Scientist: The target is a bacterial ArsR family transcriptional regulator: MSFSEHAARDQRLVILQALEEDAGYSHNEHVLRSVLRAFGHAVSRDALRSQLAWLAEQGLIELEESSGVQVASLTPRGEDVATGAARVPGVARPRPGG

The starting nanobody is: QVQLQESGGGLVQAGGSLRLSCAASERIVSFRSIGWYRQAPGKEREFVATIFRRGIIVYADSVKGRFTISRDNAKNTVYLQMNSLKPEDTAVYYCAAAARYGGRRTGYWGQGTQVTVSS

Backbone model:
């Protein structure tokens, strides 16, 4: 597995975990980009949108648009992946302690 | 049942400062996250700042550099220090937390505190 594939898998997990840890299960793309940066992933807006599209295709999040800004919401299946109760190829596994 | 109580809102002139407090009925180290959202009239509620797992802090871009979130675990309280306030910061500010009990995750919200920034 390439370094870029490892990075993508970790970025997807960080996104799901941020949504799972939110009181409303939701964040807009700007917040998620800031979350990724705080966890060591500097990604472009386009790269983030590609990860969100991939996660939505897998049924792990739902995407909506509000005033031109994408908003991601966690699905029950996405919650299971974020917590490690389920596994999806392409998403890194949660580690003990986060 | 987690209860969250905000305080410290009020009227302030642009360029001024306020400190919001959120007192929690449970130990805040047990929360998966705790932080702040805000909602202006006629607008959707928006993220302001949150303390995530392992103490990682994230801010909305619109407040980064001006707002500071912190916590006092002994007092079960989270603070939002708001400096260099702008009229655009006018909103009801909500404390919000996520906790997990028995495998069930629940989101909790306070009733909100009004912040008004005059020009």
């Amino acid at each position: 597995m390439s370094f870029s594939e490892h990075a993508a898998r970790d970025q997807r997990l960080v996104i799901l975990q941020a949504l799972e840890e939110d009181a409303g299960y939701s964040h807009n793309e700007h917040v998620l980009r800031s979350v990724l940066r705080a966890f060591g992933h500097a990604v472009s807006r386009d790269a983030l949108r590609s990860q969100l599209a991939w996660l939505a295709e897998q049924g792990l999040i739902e995407l909506e648009e509000s005033s031109g800004v994408q908003v991601a919401s966690l699905t029950p299946r996405g919650e299971d992946v974020a917590t490690g109760a389920a596994r999806v190829p392409g998403v890194a596994r949660p580690r003990p302690g986060g | 049942q987690v209860q969250l109580q905000e305080s410290g809102g009020g009227l302030v002139q642009a360029g001024g400062s306020l400190r919001l407090s959120c007192a929690a009925s449970e130990r805040i180290v047990s929360f998966r996250s705790i932080g702040w959202y805000r909602q202006a009239p006629g607008k959707e509620r928006e993220f302001v700042a949150t303390i995530f797992r392992r103490g990682i802090i994230v801010y909305a871009d619109s407040v980064k550099g001006r707002f500071t979130i912190s916590r006092d675990n002994a007092k079960n309280t989270v603070y939002l220090q708001m400096n260099s306030l702008k009229p655009e910061d006018t909103a009801v500010y909500y404390c919000a937390a996520a906790a997990r009990y028995g495998g069930r995750r629940t989101g909790y919200w306070g009733q909100g505190t009004q912040v008004t920034v005059s020009s």

Every structure and binding effect here is predicted rather than measured.

The first step is G107L, in the binder's CDR3. Does it bind more tightly or more loosely?

Colleague: More loosely, by prediction. Gly107 only grazes the target's Ala23, whereas leucine rests against it, and the binder's Tyr37 gains contact there too. But binder Arg32, Ser33 and Val58 lose packing against target Glu20, Glu21 and Ser34, respectively, which may outweigh the gain. The starting design remains the template, the best so far.

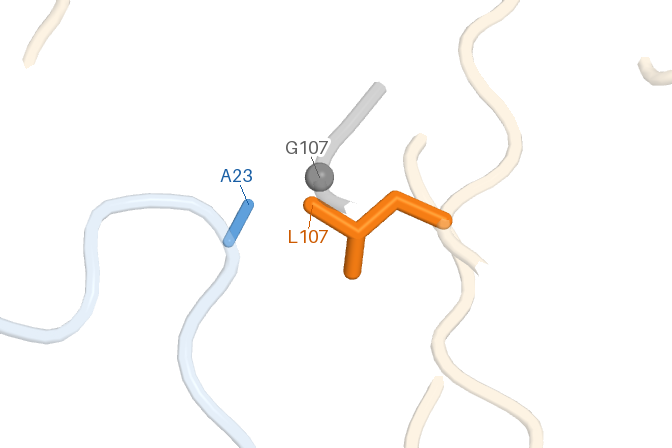
G107L beside target Ala23, with the old side chain gray, the new one orange and the target blue. The close-ups each come from a single predicted structure, whose polar contacts are dashed; only those that persist from model to model count as bonds in the text.

Scientist: Does the nanobody bind better with A96I, also in CDR3?

Colleague: No, predicted binding is about the same. Isoleucine, like alanine, hardly reaches the target's Ala23, so the extra bulk seems to find little use. The template keeps Ala96.

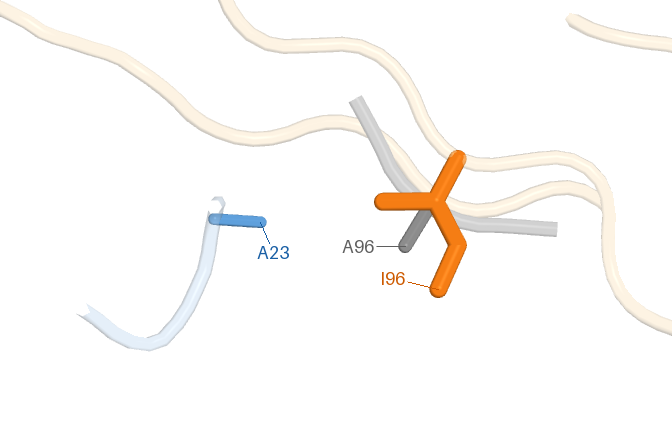
A96I near target Ala23.

Scientist: Suppose someone swaps in R32N/R53H, in CDR1 and CDR2. Is that an upgrade?

Colleague: No, a predicted downgrade, so both swaps are dropped. The binder's Arg32 and Arg53 form salt bridges with target Glu20 and Glu21, respectively. Both bridges disappear: Asn32 leans on Glu21, and His53 only brushes it. Either swap could be responsible.

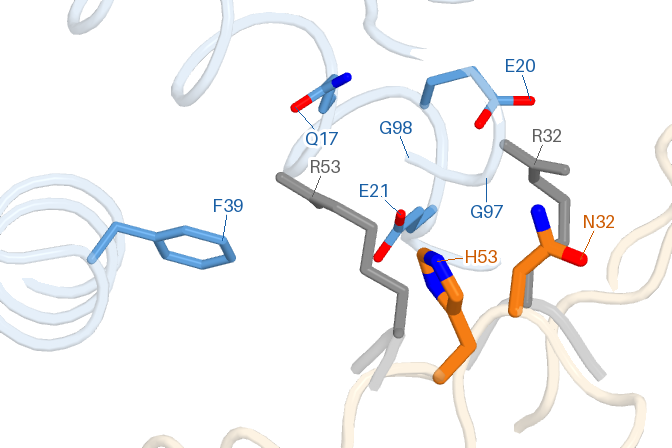
R32N/R53H with target Gln17, Glu20, Glu21 and Phe39.

Scientist: Compared with the template, has binding improved with R53Y/Y108H?

Colleague: No, modelled binding has declined, and the template stands. Tyr53 gives up arginine's hold on target Glu21 and lies against the target's terminal Gly98. In CDR3, residue 108 stays at the fringe of target Ala23. That points toward position 53, though the pair doesn't isolate it.

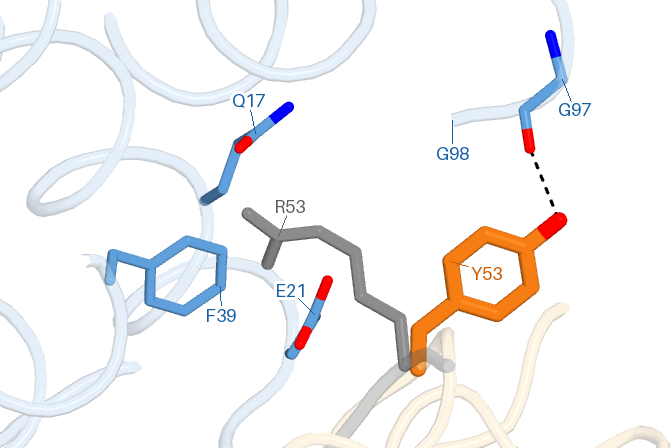
R53Y among target Gln17, Glu21, Phe39 and Gly98.

Scientist: Is V58H/Y59L, in CDR2, worse at binding than the template?

Colleague: Yes, it is predicted to be far worse, and is discarded. The binder's Val58 sits against Ser34 and Val35 on a target helix, while its Tyr59 skims Ser34. The variant has no reliable bound arrangement, so it is only a guess that the larger, polar histidine fits that surface poorly.

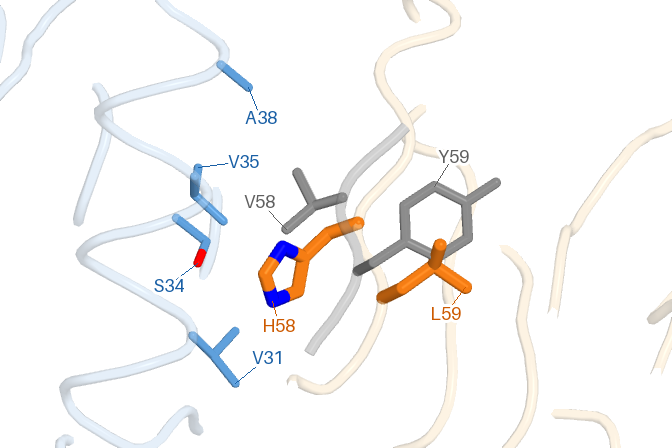
V58H/Y59L facing target Val31, Ser34, Val35 and Ala38.

Scientist: Does R32Q/R100W strengthen the binder's hold?

Colleague: No, computed binding gets weaker, so neither swap stays. Gln32 keeps a hydrogen bond to target Glu20 in place of a salt bridge. In CDR3, Arg100 pairs with target Glu20 and Glu79, whereas tryptophan scarcely meets Glu20 and Thr83. Removing both positive charges from this acidic patch together may be the cost.

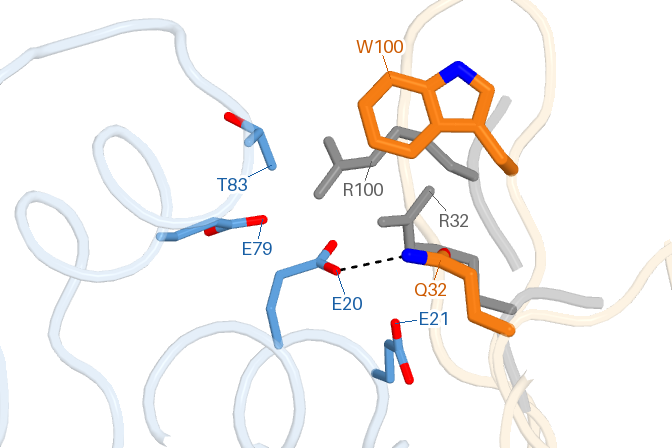
R32Q/R100W with target Glu20, Glu21, Glu79 and Thr83.

Scientist: Is S33D/Y108W a tighter or a looser binder than the template?

Colleague: Much looser, in the prediction, and it is set aside. Ser33, in CDR1, hydrogen-bonds to the backbone of target Glu21, while binder Tyr108 is peripheral. The variant can't be placed with confidence. Aspartate may be repelled by the target's Glu21 and Asp22, though tryptophan could contribute.

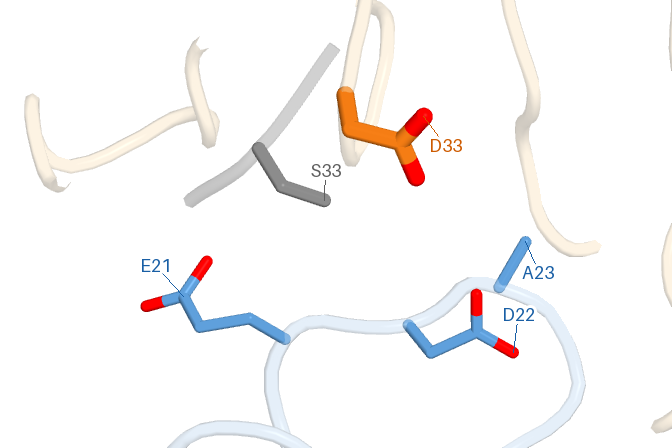
S33D beside target Glu21, Asp22 and Ala23.

Scientist: Does it bind better with I56Y, in CDR2?

Colleague: No, it is expected to bind worse, so Ile56 stays. Either side chain contacts the target's Phe39, but with tyrosine, binder Phe52 loses packing against target Val35, as does binder Ser33 against target Glu21. The larger ring may nudge its neighbours out of position.

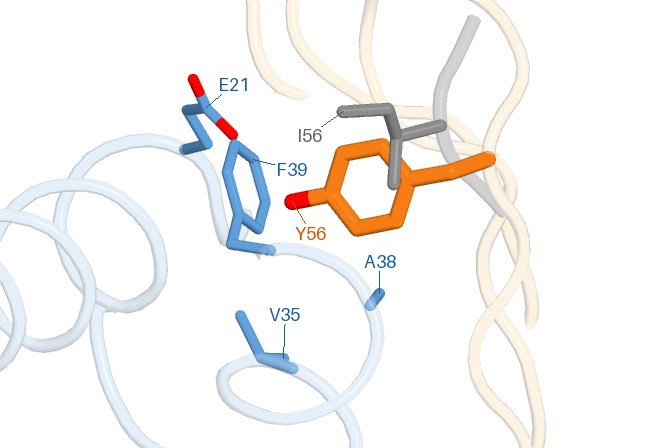
I56Y with target Glu21, Val35, Ala38 and Phe39.

Scientist: Would swapping in A98I/G107Q, both in CDR3, be an upgrade?

Colleague: Yes, a predicted upgrade, and it becomes the template. The binder's residue 98 shifts its packing from target Glu21 to Ala23. Gln107 lies against Ala23 and hydrogen-bonds to its backbone, which leucine's side chain cannot do. Binder Tyr37 engages Ala23 in both ways too, and binder Arg54 reaches target Phe39. The packing lost with G107L is lost again, so the fuller grip on the Ala23 loop plausibly compensates, though neither swap can take sole credit.

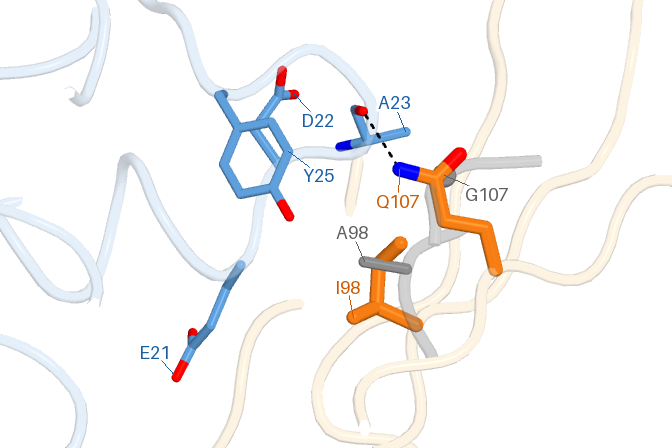
A98I/G107Q around target Glu21, Asp22, Ala23 and Tyr25.

Scientist: Against this new template, has binding improved with S33H/I56Y?

Colleague: No, predicted binding has declined sharply, and the template is unchanged. Binder Ser33 bonds to the target's Glu21 backbone, and Ile56 covers target Ala38 and Phe39. No trustworthy complex emerges for the variant. I56Y alone is unfavorable on the earlier template, and histidine may add crowding where serine fits.

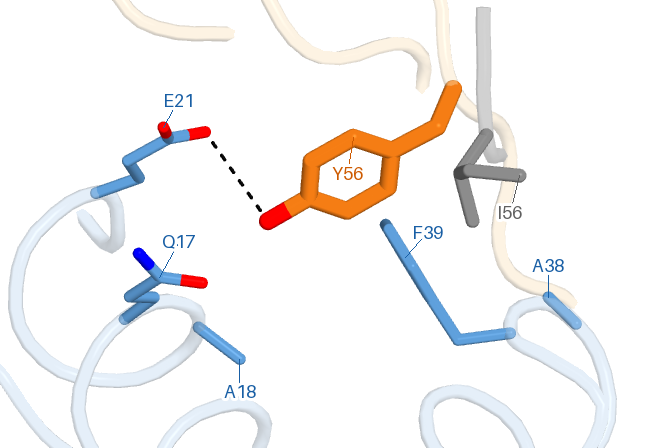
I56Y near target Ala18, Glu21, Ala38 and Phe39.

Scientist: Is R100H worse at binding than the template?

Colleague: No, it is predicted to be better, and is carried forward. The binder trades Arg100's salt bridges to target Glu20 and Glu79 for a histidine hydrogen bond to Glu20. Its Arg32 also gives up the Glu20 bridge and bonds to the backbone of target Gly98, while its Ile98 moves from target Ala23 to Glu21. A compact polar residue may let the surrounding loops settle better, even at the price of salt bridges.

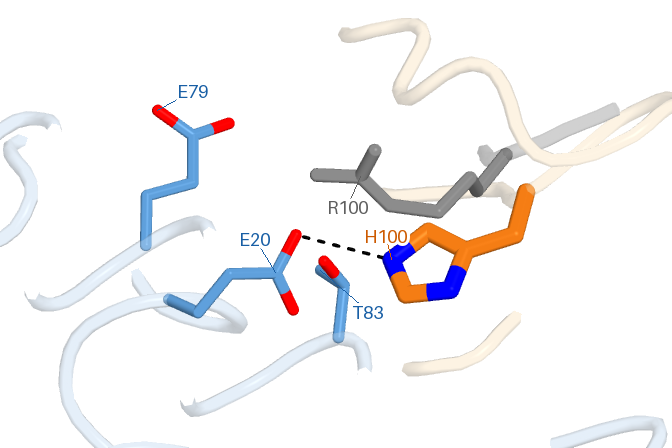
R100H with target Glu20, Glu79 and Thr83.

Scientist: Does R53Y/Q107N strengthen the hold on the target?

Colleague: No, modelled binding gets much weaker, so both are dropped. In this template, Arg53 lies along target Gln17, Glu21 and Phe39, with a hydrogen bond to Gln17 and a salt bridge to Glu21. Tyrosine merely grazes Glu21 and Phe39. The binder's Asn107 still touches target Ala23 but loses the backbone bond, probably because it is shorter than glutamine. Both losses may matter.

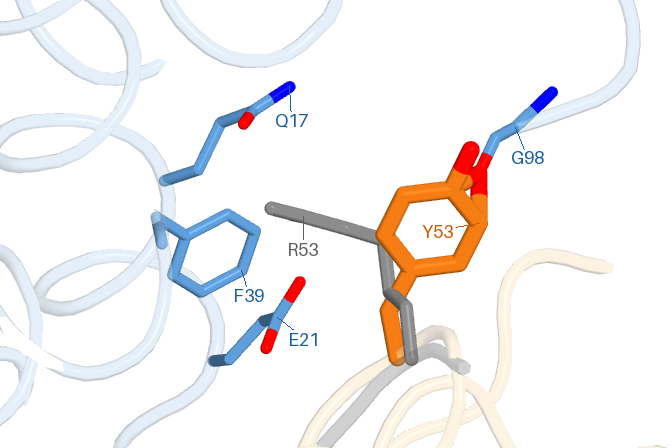
R53Y with target Gln17, Glu21, Phe39 and Gly98.

Scientist: Is R105H, in CDR3, a tighter or a looser binder?

Colleague: Far looser, as computed, so Arg105 stays. That arginine hydrogen-bonds to the backbones of target Glu20 and Asp22, forms a salt bridge with Glu20, and both touches and bonds to Tyr25. The variant's placement is uncertain, but histidine, shorter and mostly neutral, presumably cannot span that network.

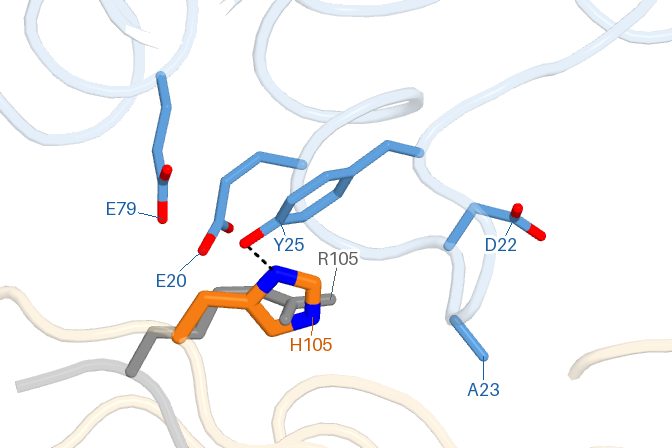
R105H among target Glu20, Asp22, Ala23 and Tyr25.

Scientist: Does the nanobody bind better with I98A, restoring its original alanine?

Colleague: No, far worse by prediction, so the template keeps Ile98. Alanine hardly reaches target Glu21, where isoleucine rests. The binder's Tyr37 also lets go of target Ala23, and its Arg32 returns from target Gly98 to Glu20. This step isolates Ile98 in the current template, and suggests its bulk supports neighbouring contacts.

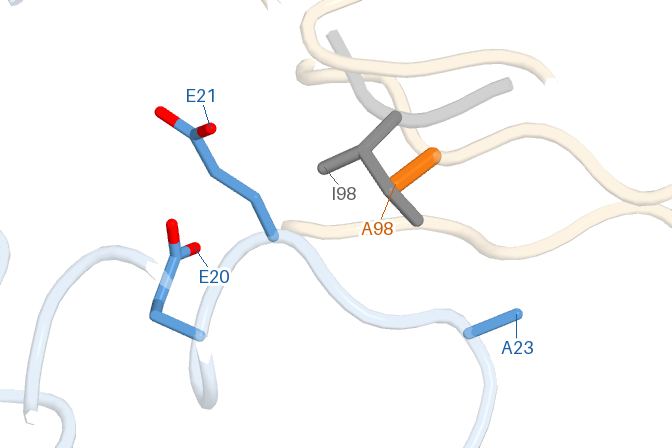
I98A beside target Glu20, Glu21 and Ala23.

Scientist: Suppose F31L/R53L goes in. Is that an upgrade?

Colleague: Yes, a computed upgrade, and the pair joins the template. Leu53 loses arginine's salt bridge but nestles against target Gln17, Ala18, Val35 and Phe39, while its backbone hydrogen-bonds to Glu21. This largely nonpolar patch seems to suit a branched aliphatic side chain. Binder Lys64 also no longer sits near the like-charged target Arg37. Residue 31, in CDR1, makes no lasting target contact either way, so Leu53 is the likelier contributor, but an indirect effect of Leu31 remains possible.

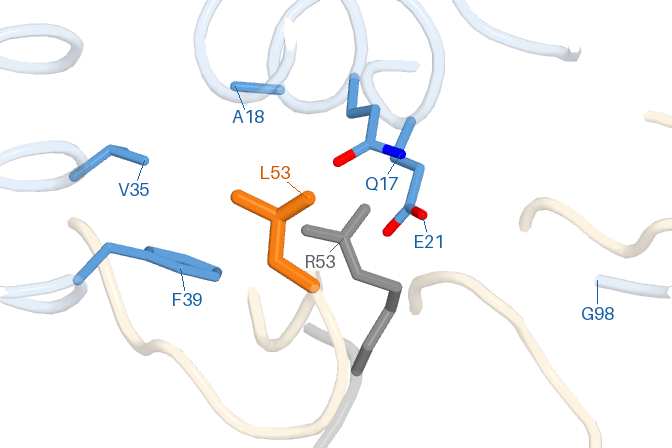
R53L among target Gln17, Ala18, Glu21, Val35 and Phe39.

Scientist: Compared with that template, has binding improved with R54S, in CDR2?

Colleague: No, predicted binding has declined steeply, and Arg54 is kept. It hydrogen-bonds to the backbone of target Gly98, whereas serine just brushes target Phe39. The binder's Leu53 also loses its packing against target Gln17 and Ala18, so the long arginine may help hold CDR2 in place.

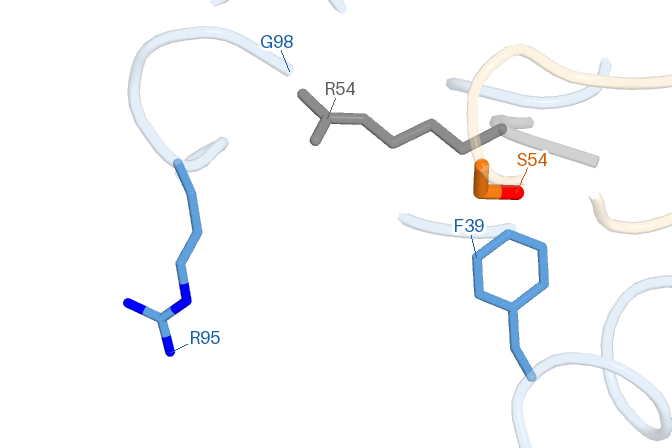
R54S with target Phe39, Arg95 and Gly98.

Scientist: Is R32Y/S33D worse at binding than the template?

Colleague: Yes, far worse in the prediction, and neither swap is kept. Binder Arg32 and Ser33 both rest on target Glu21, and bond to the backbones of target Gly98 and Glu21, respectively. The variant has no dependable placement. This echoes the other S33D pair and fits repulsion from an acidic surface, although aspartate is never tested alone.

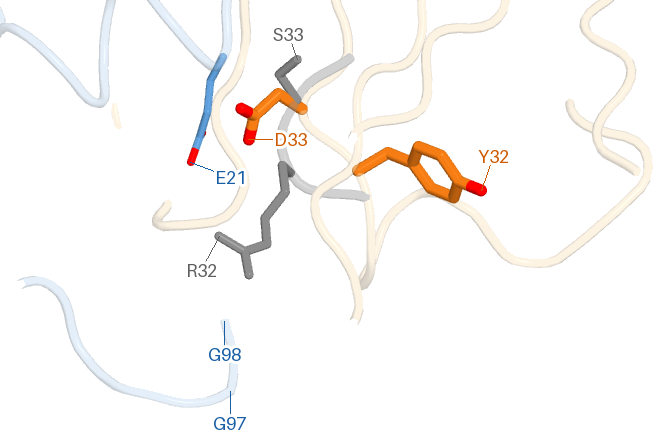
R32Y/S33D laid onto the earlier design's pose, with target Glu21, Gly97 and Gly98.

Scientist: Which design is best overall?

Colleague: The template carrying F31L/R53L/A98I/R100H/G107Q. It is predicted to bind far better than the start, with a confidently modelled interface. Its sequence is: QVQLQESGGGLVQAGGSLRLSCAASERIVSLRSIGWYRQAPGKEREFVATIFLRGIIVYADSVKGRFTISRDNAKNTVYLQMNSLKPEDTAVYYCAAIAHYGGRRTQYWGQGTQVTVSS

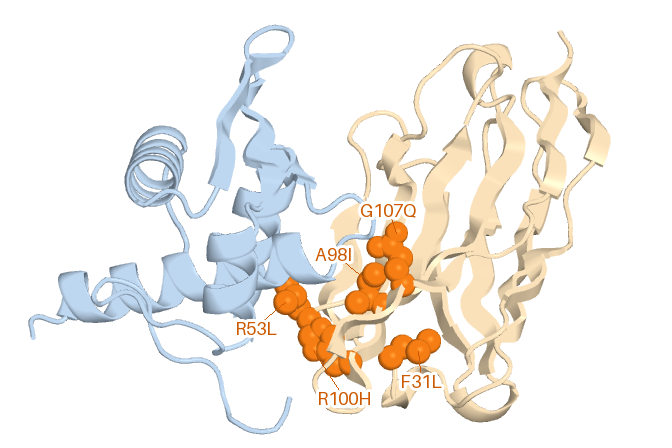
The whole final complex, with the target pale blue, the binder pale orange and side chains that differ from the start as orange spheres.

Scientist: What does this target want from a binder?

Colleague: The predictions favor hydrogen bonds to the target's backbone from Glu20 to Ala23, supported by close packing. On the binder, that means a small polar Ser33, a long, charged Arg105, an amide with Gln107's reach, and the framework's Tyr37. Single swaps support Arg105, aliphatic bulk at 98, and histidine over arginine at 100.

Against the target's helical patch of Ala18, Val31, Val35, Ala38 and Phe39, they favor the binder's nonpolar Phe52, Leu53, Ile56 and Val58. Nearby, its Arg32 and Arg54 reach the backbone of target Gly98.

They disfavor shortening binder residues 54, 98 or 105, and placing tyrosine at 56 or leucine at 107. Aspartate or histidine at 33, aromatic rings at 53 and histidine at 58 also look risky, though only paired swaps say so. Salt bridges alone are a poor guide on this acidic surface: the favored design gives some up for nonpolar fit and well-placed hydrogen bonds.